User: The target is a HEAT repeat domain-containing protein from Bacteroidales, possibly just one domain of it.

Target sequence: MDYSKKLSDLESIVRSCLMTDEDISFCNKLLLMLTMSSGNPEWVENLCIEIIKSQRNIELRGLAITCIGHLARIHGKINHKNVLTALTSVMDNAELSGRAEDAISDIEMFVKK

Starting minibinder: MIEELFKRFKEIMSNNLDKIAELFQRPEMKEKAKKFFEKFLELLLEFHKSENDEKKQEEVIKKAEELDEELKKALQ

Here is the predicted structure of the unmutated complex.
Amino acid sequence: MDYSKKLSDLESIVRSCLMTDEDISFCNKLLLMLTMSSGNPEWVENLCIEIIKSQRNIELRGLAITCIGHLARIHGKINHKNVLTALTSVMDNAELSGRAEDAISDIEMFVKK
Amino acid sequence: MIEELFKRFKEIMSNNLDKIAELFQRPEMKEKAKKFFEKFLELLLEFHKSENDEKKQEEVIKKAEELDEELKKALQ
Repeated sequence: MDYSKKLSDLESIVRSCLMTDEDISFCNKLLLMLTMSSGNPEWVENLCIEIIKSQRNIELRGLAITCIGHLARIHGKINHKNVLTALTSVMDNAELSGRAEDAISDIEMFVKK
Repeated sequence: MIEELFKRFKEIMSNNLDKIAELFQRPEMKEKAKKFFEKFLELLLEFHKSENDEKKQEEVIKKAEELDEELKKALQ
């Protein structure tokens, strides 16, 4: 995404949708597609971290955790400090901890040590 | 009325996403699916930029319907 103003506007609208839209099914589809298709994996990673730390619907937060694992598999790199901080922050949540452990396993397996 | 345009837009865009995701399941279609998703994102931006212009929003909805037809053809 090399178009400066247009890219910035697009990123803002996408973030607003994922952080505020009540249609969780739409948000899940949007996030998954961003993860699988975006040429800016660092931006998608930051979105996932923001969603994980948010007050959003638990299934969307769980998908964001899973998408961290997908980014690790696809690109072989992540921001270790920011990602592990986010994943650790949900380890006391029984609904999210299993997916967080899976994402950590993906990171260990696919990200260069 | 505006609320109904938004609901209609989201239904069409949700269908677009389902078809784009199906294209991603086909290794030979991944690059084309990425281009469809870029167009999807542009329509999402256009719709939100036109939030105070009902006629413009209807034009974006028509473009979203056209994208849906292109996706149907690509899946054939």

Where is the binding site?

Reply: It is a mostly helical surface of the target, where hydrophobic Leu10, Ile13, Phe26, Leu30, Met33 and Leu34 lie alongside charged Lys6, Asp9, Asp21 and Lys29. The binder's first two helices cover it. All structures and binding effects here are computed, not measured in a laboratory. Each mutant is compared with the parent sequence, meaning the best design so far.

User: On binder helix 1, Lys10 pairs with target Asp21, Leu17 rests against target Phe26, Lys29, Leu30 and Met33, and Phe24 meets target Met33 and Ser37. Does aspartate in place of both Lys10 and Leu17, with glutamate in place of Phe24, damage binding?

Reply: It does; predicted binding suffers badly, and no reliable pose emerges. Burying acids and reversing a paired charge are both plausible causes, but their effects cannot be separated.

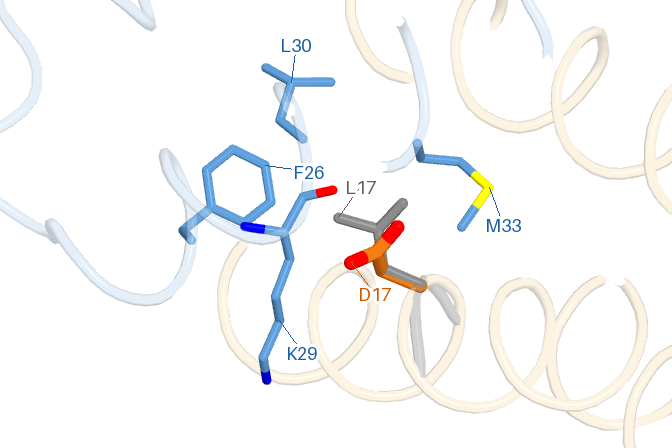
Aspartate in place of Leu17, overlaid on the parent pose, with the old side chain gray, the new one orange, and target Phe26, Lys29, Leu30 and Met33 blue. These views use one predicted model apiece and draw its polar contacts as dashes; the text goes by what most predictions agree on, which may be fewer bonds.

User: Leu41 on binder helix 2 contacts target Leu10. Does isoleucine in its place strengthen or weaken the complex?

Reply: It weakens the modelled complex greatly, leaving the binder's placement uncertain. The two residues are the same size, so shape probably matters: isoleucine branches closer to the backbone and is also less suited to a helix.

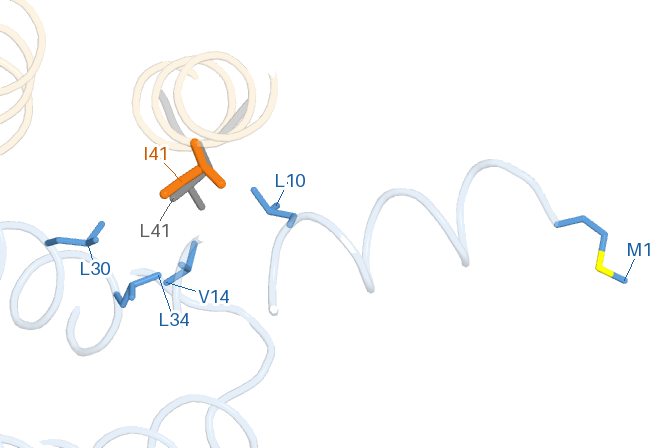
Isoleucine in place of Leu41, with target Met1, Leu10, Val14, Leu30 and Leu34.

User: Phe37 on binder helix 2 lies against target Met33, Leu34 and Ser37. Say whether leucine in its place raises binding.

Reply: It doesn't; it lowers predicted binding, and there is no dependable pose. Leucine is still hydrophobic, but may fill this space less completely than the ring.

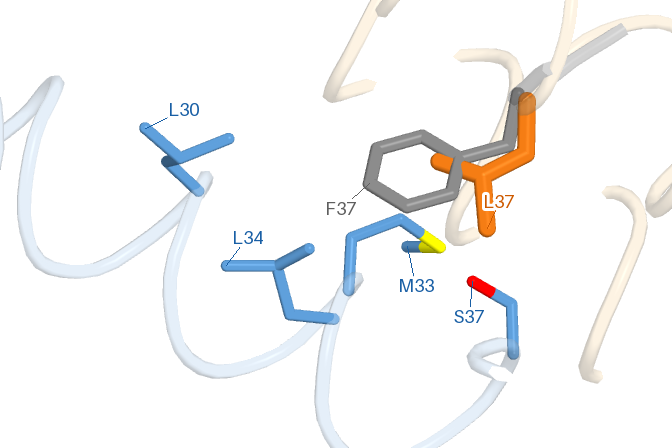
Leucine in place of Phe37, overlaid on the parent pose beside target Leu30, Met33, Leu34 and Ser37.

User: Asp18 on binder helix 1 forms a salt bridge with target Lys29. Would a mutant with glutamate in its place outcompete the parent sequence?

Reply: No, it is predicted to lose, and its docking is uncertain. The charge is unchanged, which suggests that the shorter aspartate better suits the distance to the lysine.

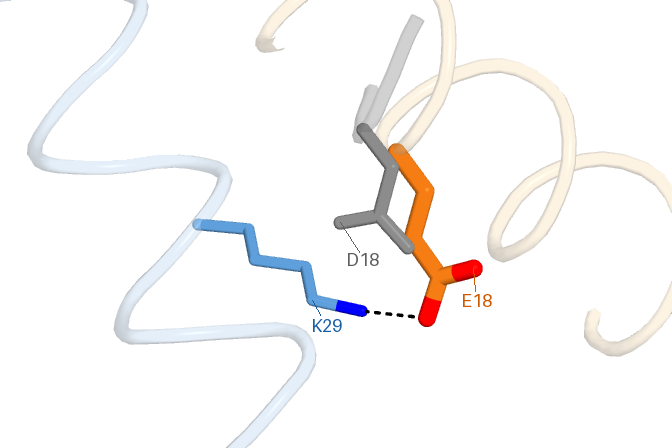
Glutamate in place of Asp18, with target Lys29.

User: Phe6 on binder helix 1 only grazes target Asp21. Assess whether lysine in its place damages binding.

Reply: It doesn't; computed binding is about the same. The lysine makes no lasting contact with the target, so this position seems peripheral. The parent sequence keeps Phe6.

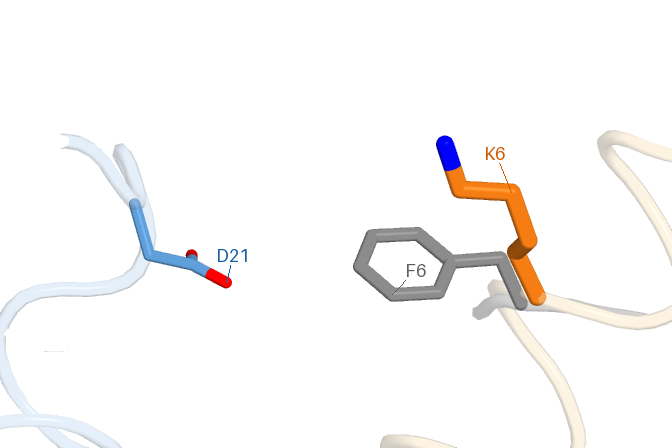
Lysine in place of Phe6, with target Asp21.

User: On binder helix 2, Leu41 touches target Leu10, Glu42 lies against target Lys6 in a salt bridge, and Leu45 meets target Asp9 and Leu10. Do aspartate in place of Leu41, phenylalanine in place of Glu42 and asparagine in place of Leu45 strengthen or weaken the complex?

Reply: Together they weaken it severely in the prediction, which finds no trustworthy pose. Turning both leucines polar probably spoils the hydrophobic cover over target Leu10, though no single replacement can be blamed.

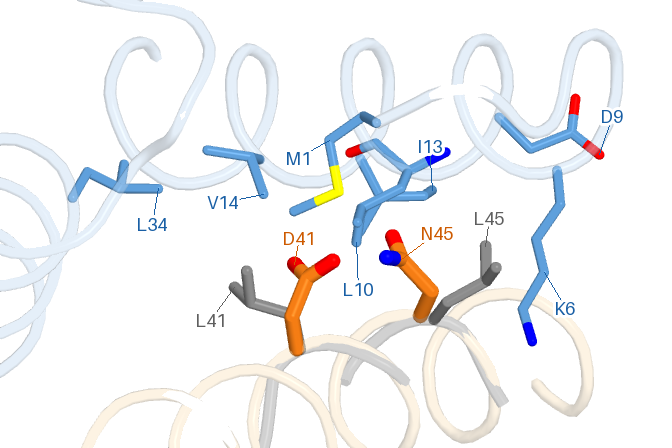
Aspartate in place of Leu41 and asparagine in place of Leu45, overlaid on the parent pose near target Lys6, Asp9, Leu10 and Ile13.

User: Binder Phe24 contacts target Met33 and Ser37, Lys34 on binder helix 2 brushes target Ser37, and binder Glu42 pairs with target Lys6. Do methionine in place of Phe24, arginine in place of Lys34 and lysine in place of Glu42 raise binding?

Reply: They do; predicted binding improves, and all three enter the parent sequence. Met24 lightly touches target Met33 and Ser37, Arg34 skims target Met36 and Ser37, and Lys42 has no steady partner on the target. These contacts don't explain the gain, but the salt bridge to target Lys6 appears dispensable in this combination.

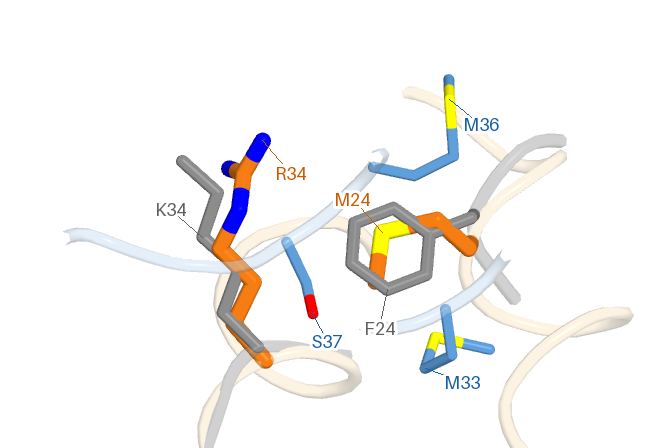
Methionine in place of Phe24 and arginine in place of Lys34, with target Met33, Met36 and Ser37.

User: Ser14 on binder helix 1 hydrogen-bonds to target Lys29, binder Phe37 now sits against target Leu30, Met33 and Leu34, and binder Leu41 meets target Leu10. Would a mutant with tyrosine in place of both Ser14 and Phe37, and tryptophan in place of Leu41, outcompete the parent sequence?

Reply: No, it is expected to lose by a wide margin, with no clear pose. All three side chains grow, so crowding is a reasonable guess, without singling out any one.

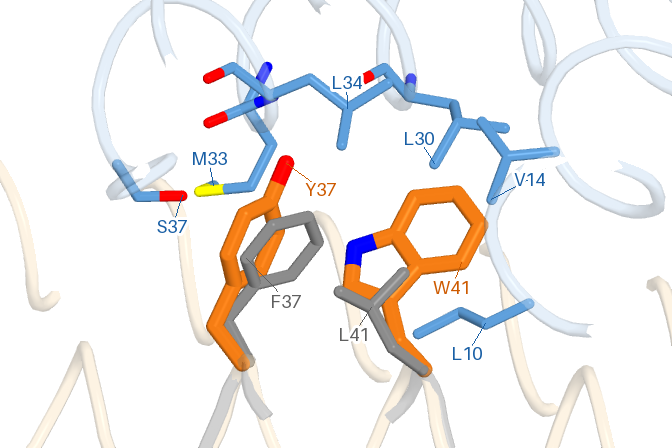
Tyrosine in place of Phe37 and tryptophan in place of Leu41, overlaid on the parent pose near target Leu10, Leu30, Met33 and Leu34.

User: Binder Leu17 sits among target Phe26, Lys29, Leu30 and Met33. Does phenylalanine in its place damage binding?

Reply: It does; modelled binding falls sharply. The ring reaches the same residues, and binder Lys10 gains contact with target Asp23. However, binder Phe37 loses target Leu30, and binder Phe40 loses target Phe26. The larger ring may wedge its helix 2 neighbours away from the target.

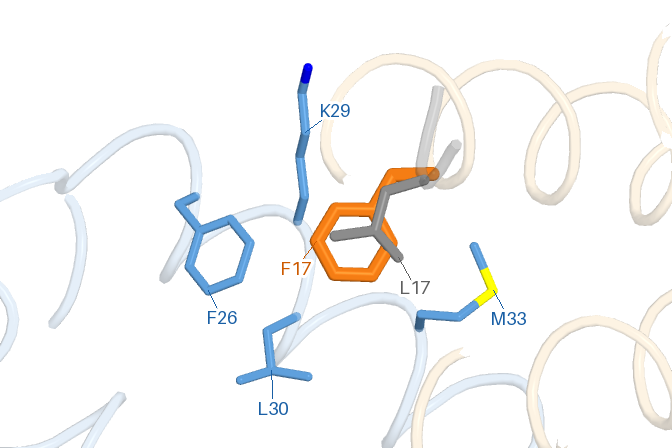
Phenylalanine in place of Leu17, with target Phe26, Lys29, Leu30 and Met33.

User: Does glutamine in place of binder Ser14, the hydrogen-bond partner of target Lys29, strengthen or weaken the complex?

Reply: It greatly weakens the predicted complex, and no convincing pose remains. Glutamine can also form hydrogen bonds, but may be too long for this spot.

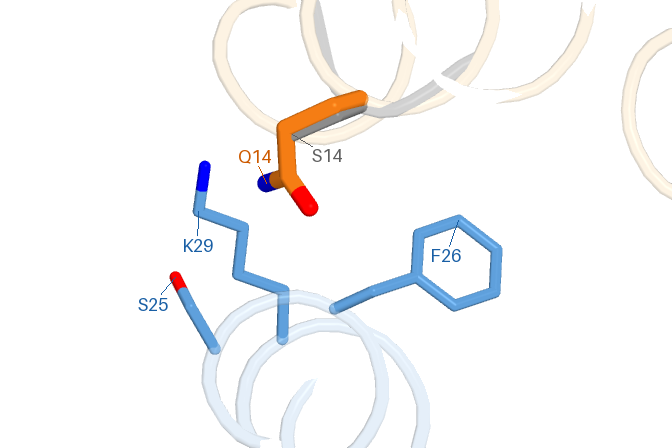
Glutamine in place of Ser14, overlaid on the parent pose beside target Ser25, Phe26 and Lys29.

User: Say whether tryptophan in place of binder Leu17, amid target Phe26, Lys29, Leu30 and Met33, raises binding.

Reply: It doesn't; computed binding drops steeply, and the binder cannot be placed reliably. Taken with the phenylalanine result, this suggests a hollow that fits leucine but not an aromatic ring.

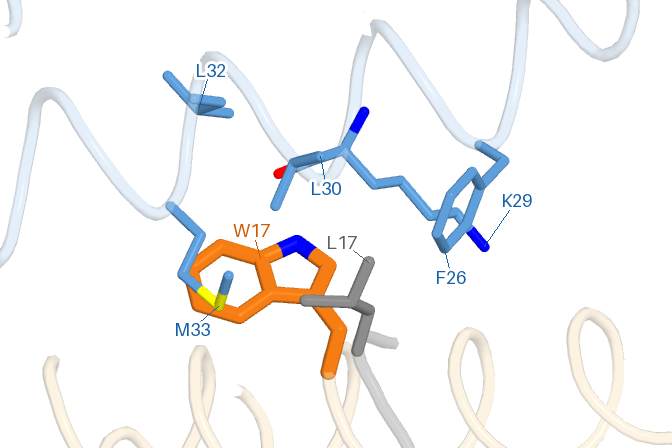
Tryptophan in place of Leu17, with target Phe26, Lys29, Leu30, Leu32 and Met33.

User: Ala21 on binder helix 1 just reaches target Met33, binder Phe37 covers target Leu30, Met33 and Leu34, and binder Leu41 touches target Leu10. Would a mutant with asparagine in place of Ala21, methionine in place of Phe37 and valine in place of Leu41 outcompete the parent sequence?

Reply: No, it is predicted to lose heavily, and its pose is unresolved. That fits the earlier sensitivity of binder positions 37 and 41, although each replacement's share is unknown.

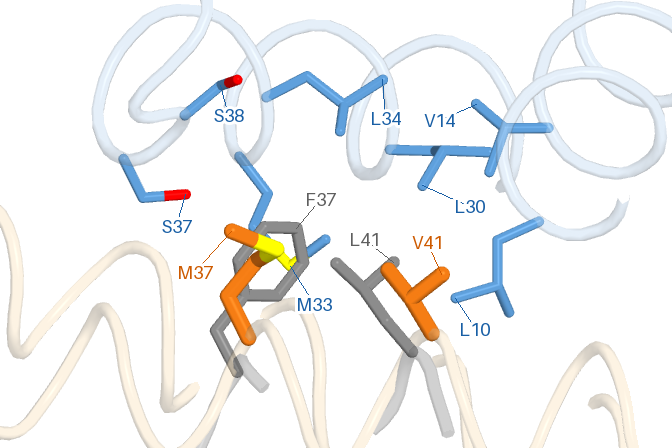
Methionine in place of Phe37 and valine in place of Leu41, near target Leu10, Val14, Leu30, Met33 and Leu34.

User: Lys49 on binder helix 2 lies against target Asp9 and forms a salt bridge with it. Assess whether arginine in its place damages binding.

Reply: It doesn't; predicted binding is stable. Arginine keeps the salt bridge, though not the close packing, so positive charge is probably what counts. The parent sequence retains Lys49.

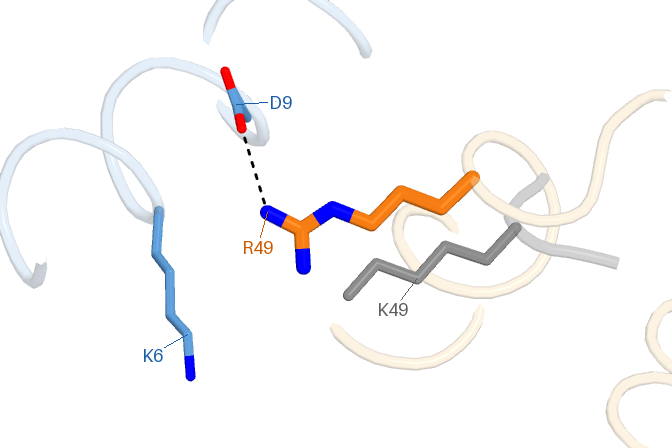
Arginine in place of Lys49, with target Lys6 and Asp9.

User: Binder Ser14 offers its hydroxyl to target Lys29. Does alanine in its place strengthen or weaken the complex?

Reply: It weakens the modelled complex a great deal. Alanine loses the hydrogen bond and only grazes target Phe26. Since glutamine also fares poorly, the position seems to favor a side chain both small and polar.

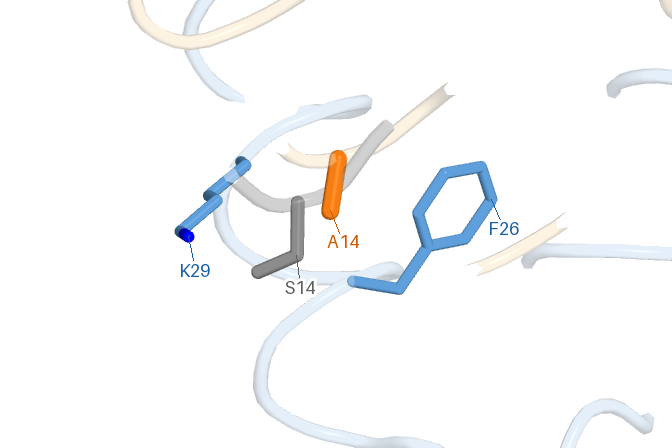
Alanine in place of Ser14, with target Phe26 and Lys29.

User: Binder Ala21 makes only glancing contact with target Met33. Does isoleucine in its place raise binding?

Reply: It does, by a large predicted margin, and Ile21 joins the parent sequence. It nestles against target Lys29 and Met33, probably filling space that alanine leaves empty, while binder Met24 settles against target Met36. The hydrogen bond from binder Ser14 to target Lys29 disappears in this model, so that bond alone may not explain serine's value.

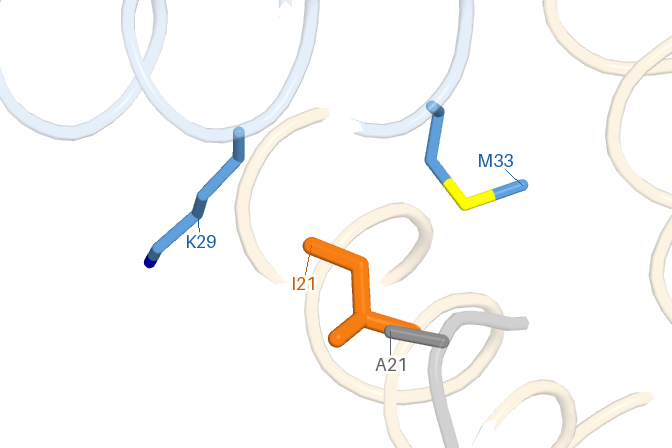
Isoleucine in place of Ala21, with target Lys29 and Met33.

User: Met13 on binder helix 1 brushes target Phe26. Would a mutant with glycine in its place outcompete the parent sequence?

Reply: Yes, plausibly it would; predicted binding improves, and Gly13 is kept. Glycine makes no steady target contact itself. Binder Lys10 now lies closely against target Asp21 and binder Ile21 reaches target Leu32, while binder Leu17 loses target Met33. Removing the side chain may let the helix settle differently, but the contacts give no firm explanation.

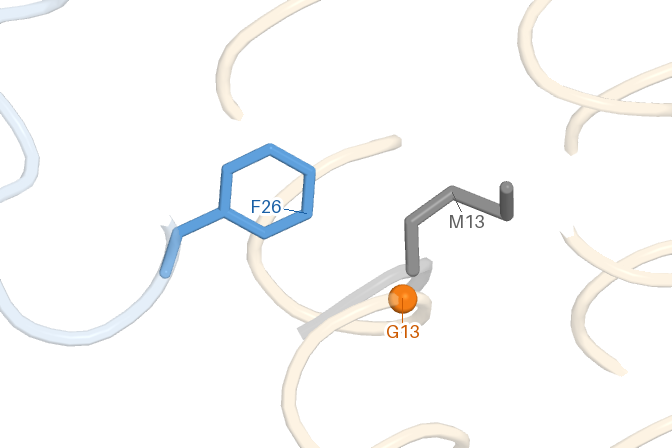
Glycine in place of Met13, with target Phe26.

User: Which design is best overall, and what does this target want from a binder?

Reply: The best design is: MIEELFKRFKEIGSNNLDKIIELMQRPEMKEKARKFFEKFLKLLLEFHKSENDEKKQEEVIKKAEELDEELKKALQ

It carries Gly13, Ile21, Met24, Arg34 and Lys42. It is predicted to bind far better than the starting minibinder, with a confidently modelled interface.

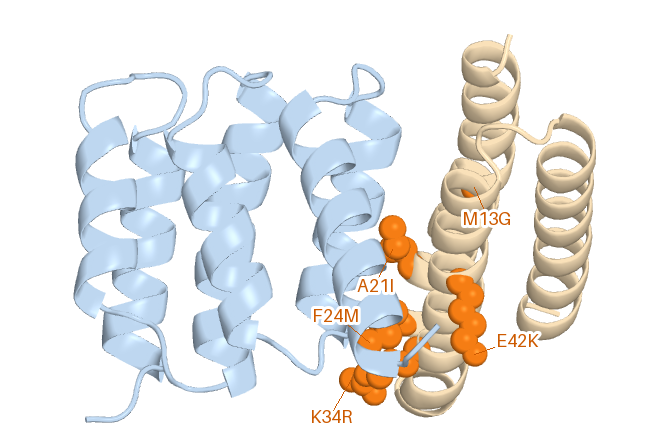
The whole final complex, with the target pale blue, the binder pale orange and the side chains that differ from the start as orange spheres.

The predictions favor a closely fitted hydrophobic core. Binder Leu17 meets target Phe26 and Lys29, binder Phe37 covers target Leu30, Met33 and Leu34, and binder Leu41 meets target Leu10. The clearest gain comes from isoleucine at binder position 21, against target Lys29, Leu32 and Met33. The binder's Ile20, Phe40, Leu44, Leu45 and His48 extend the packing, though none is tested alone.

Around that core, they favor short polar side chains facing target Lys29: binder Ser14, whose hydrogen bond is back in the final model, and binder Asp18. Positive charges face the target's acids, with binder Lys10 at target Asp21 and either lysine or arginine at binder position 49 beside target Asp9. Glycine is preferred to methionine at binder position 13, while Met24, Arg34 and Lys42 are supported only as a set.

They disfavor aromatic rings at binder position 17, longer side chains at 14 and 18, and alanine at 14. Combined replacements that put charged or polar residues in the core also fare poorly. Even conservative changes, such as leucine at binder position 37 or isoleucine at 41, cost predicted binding.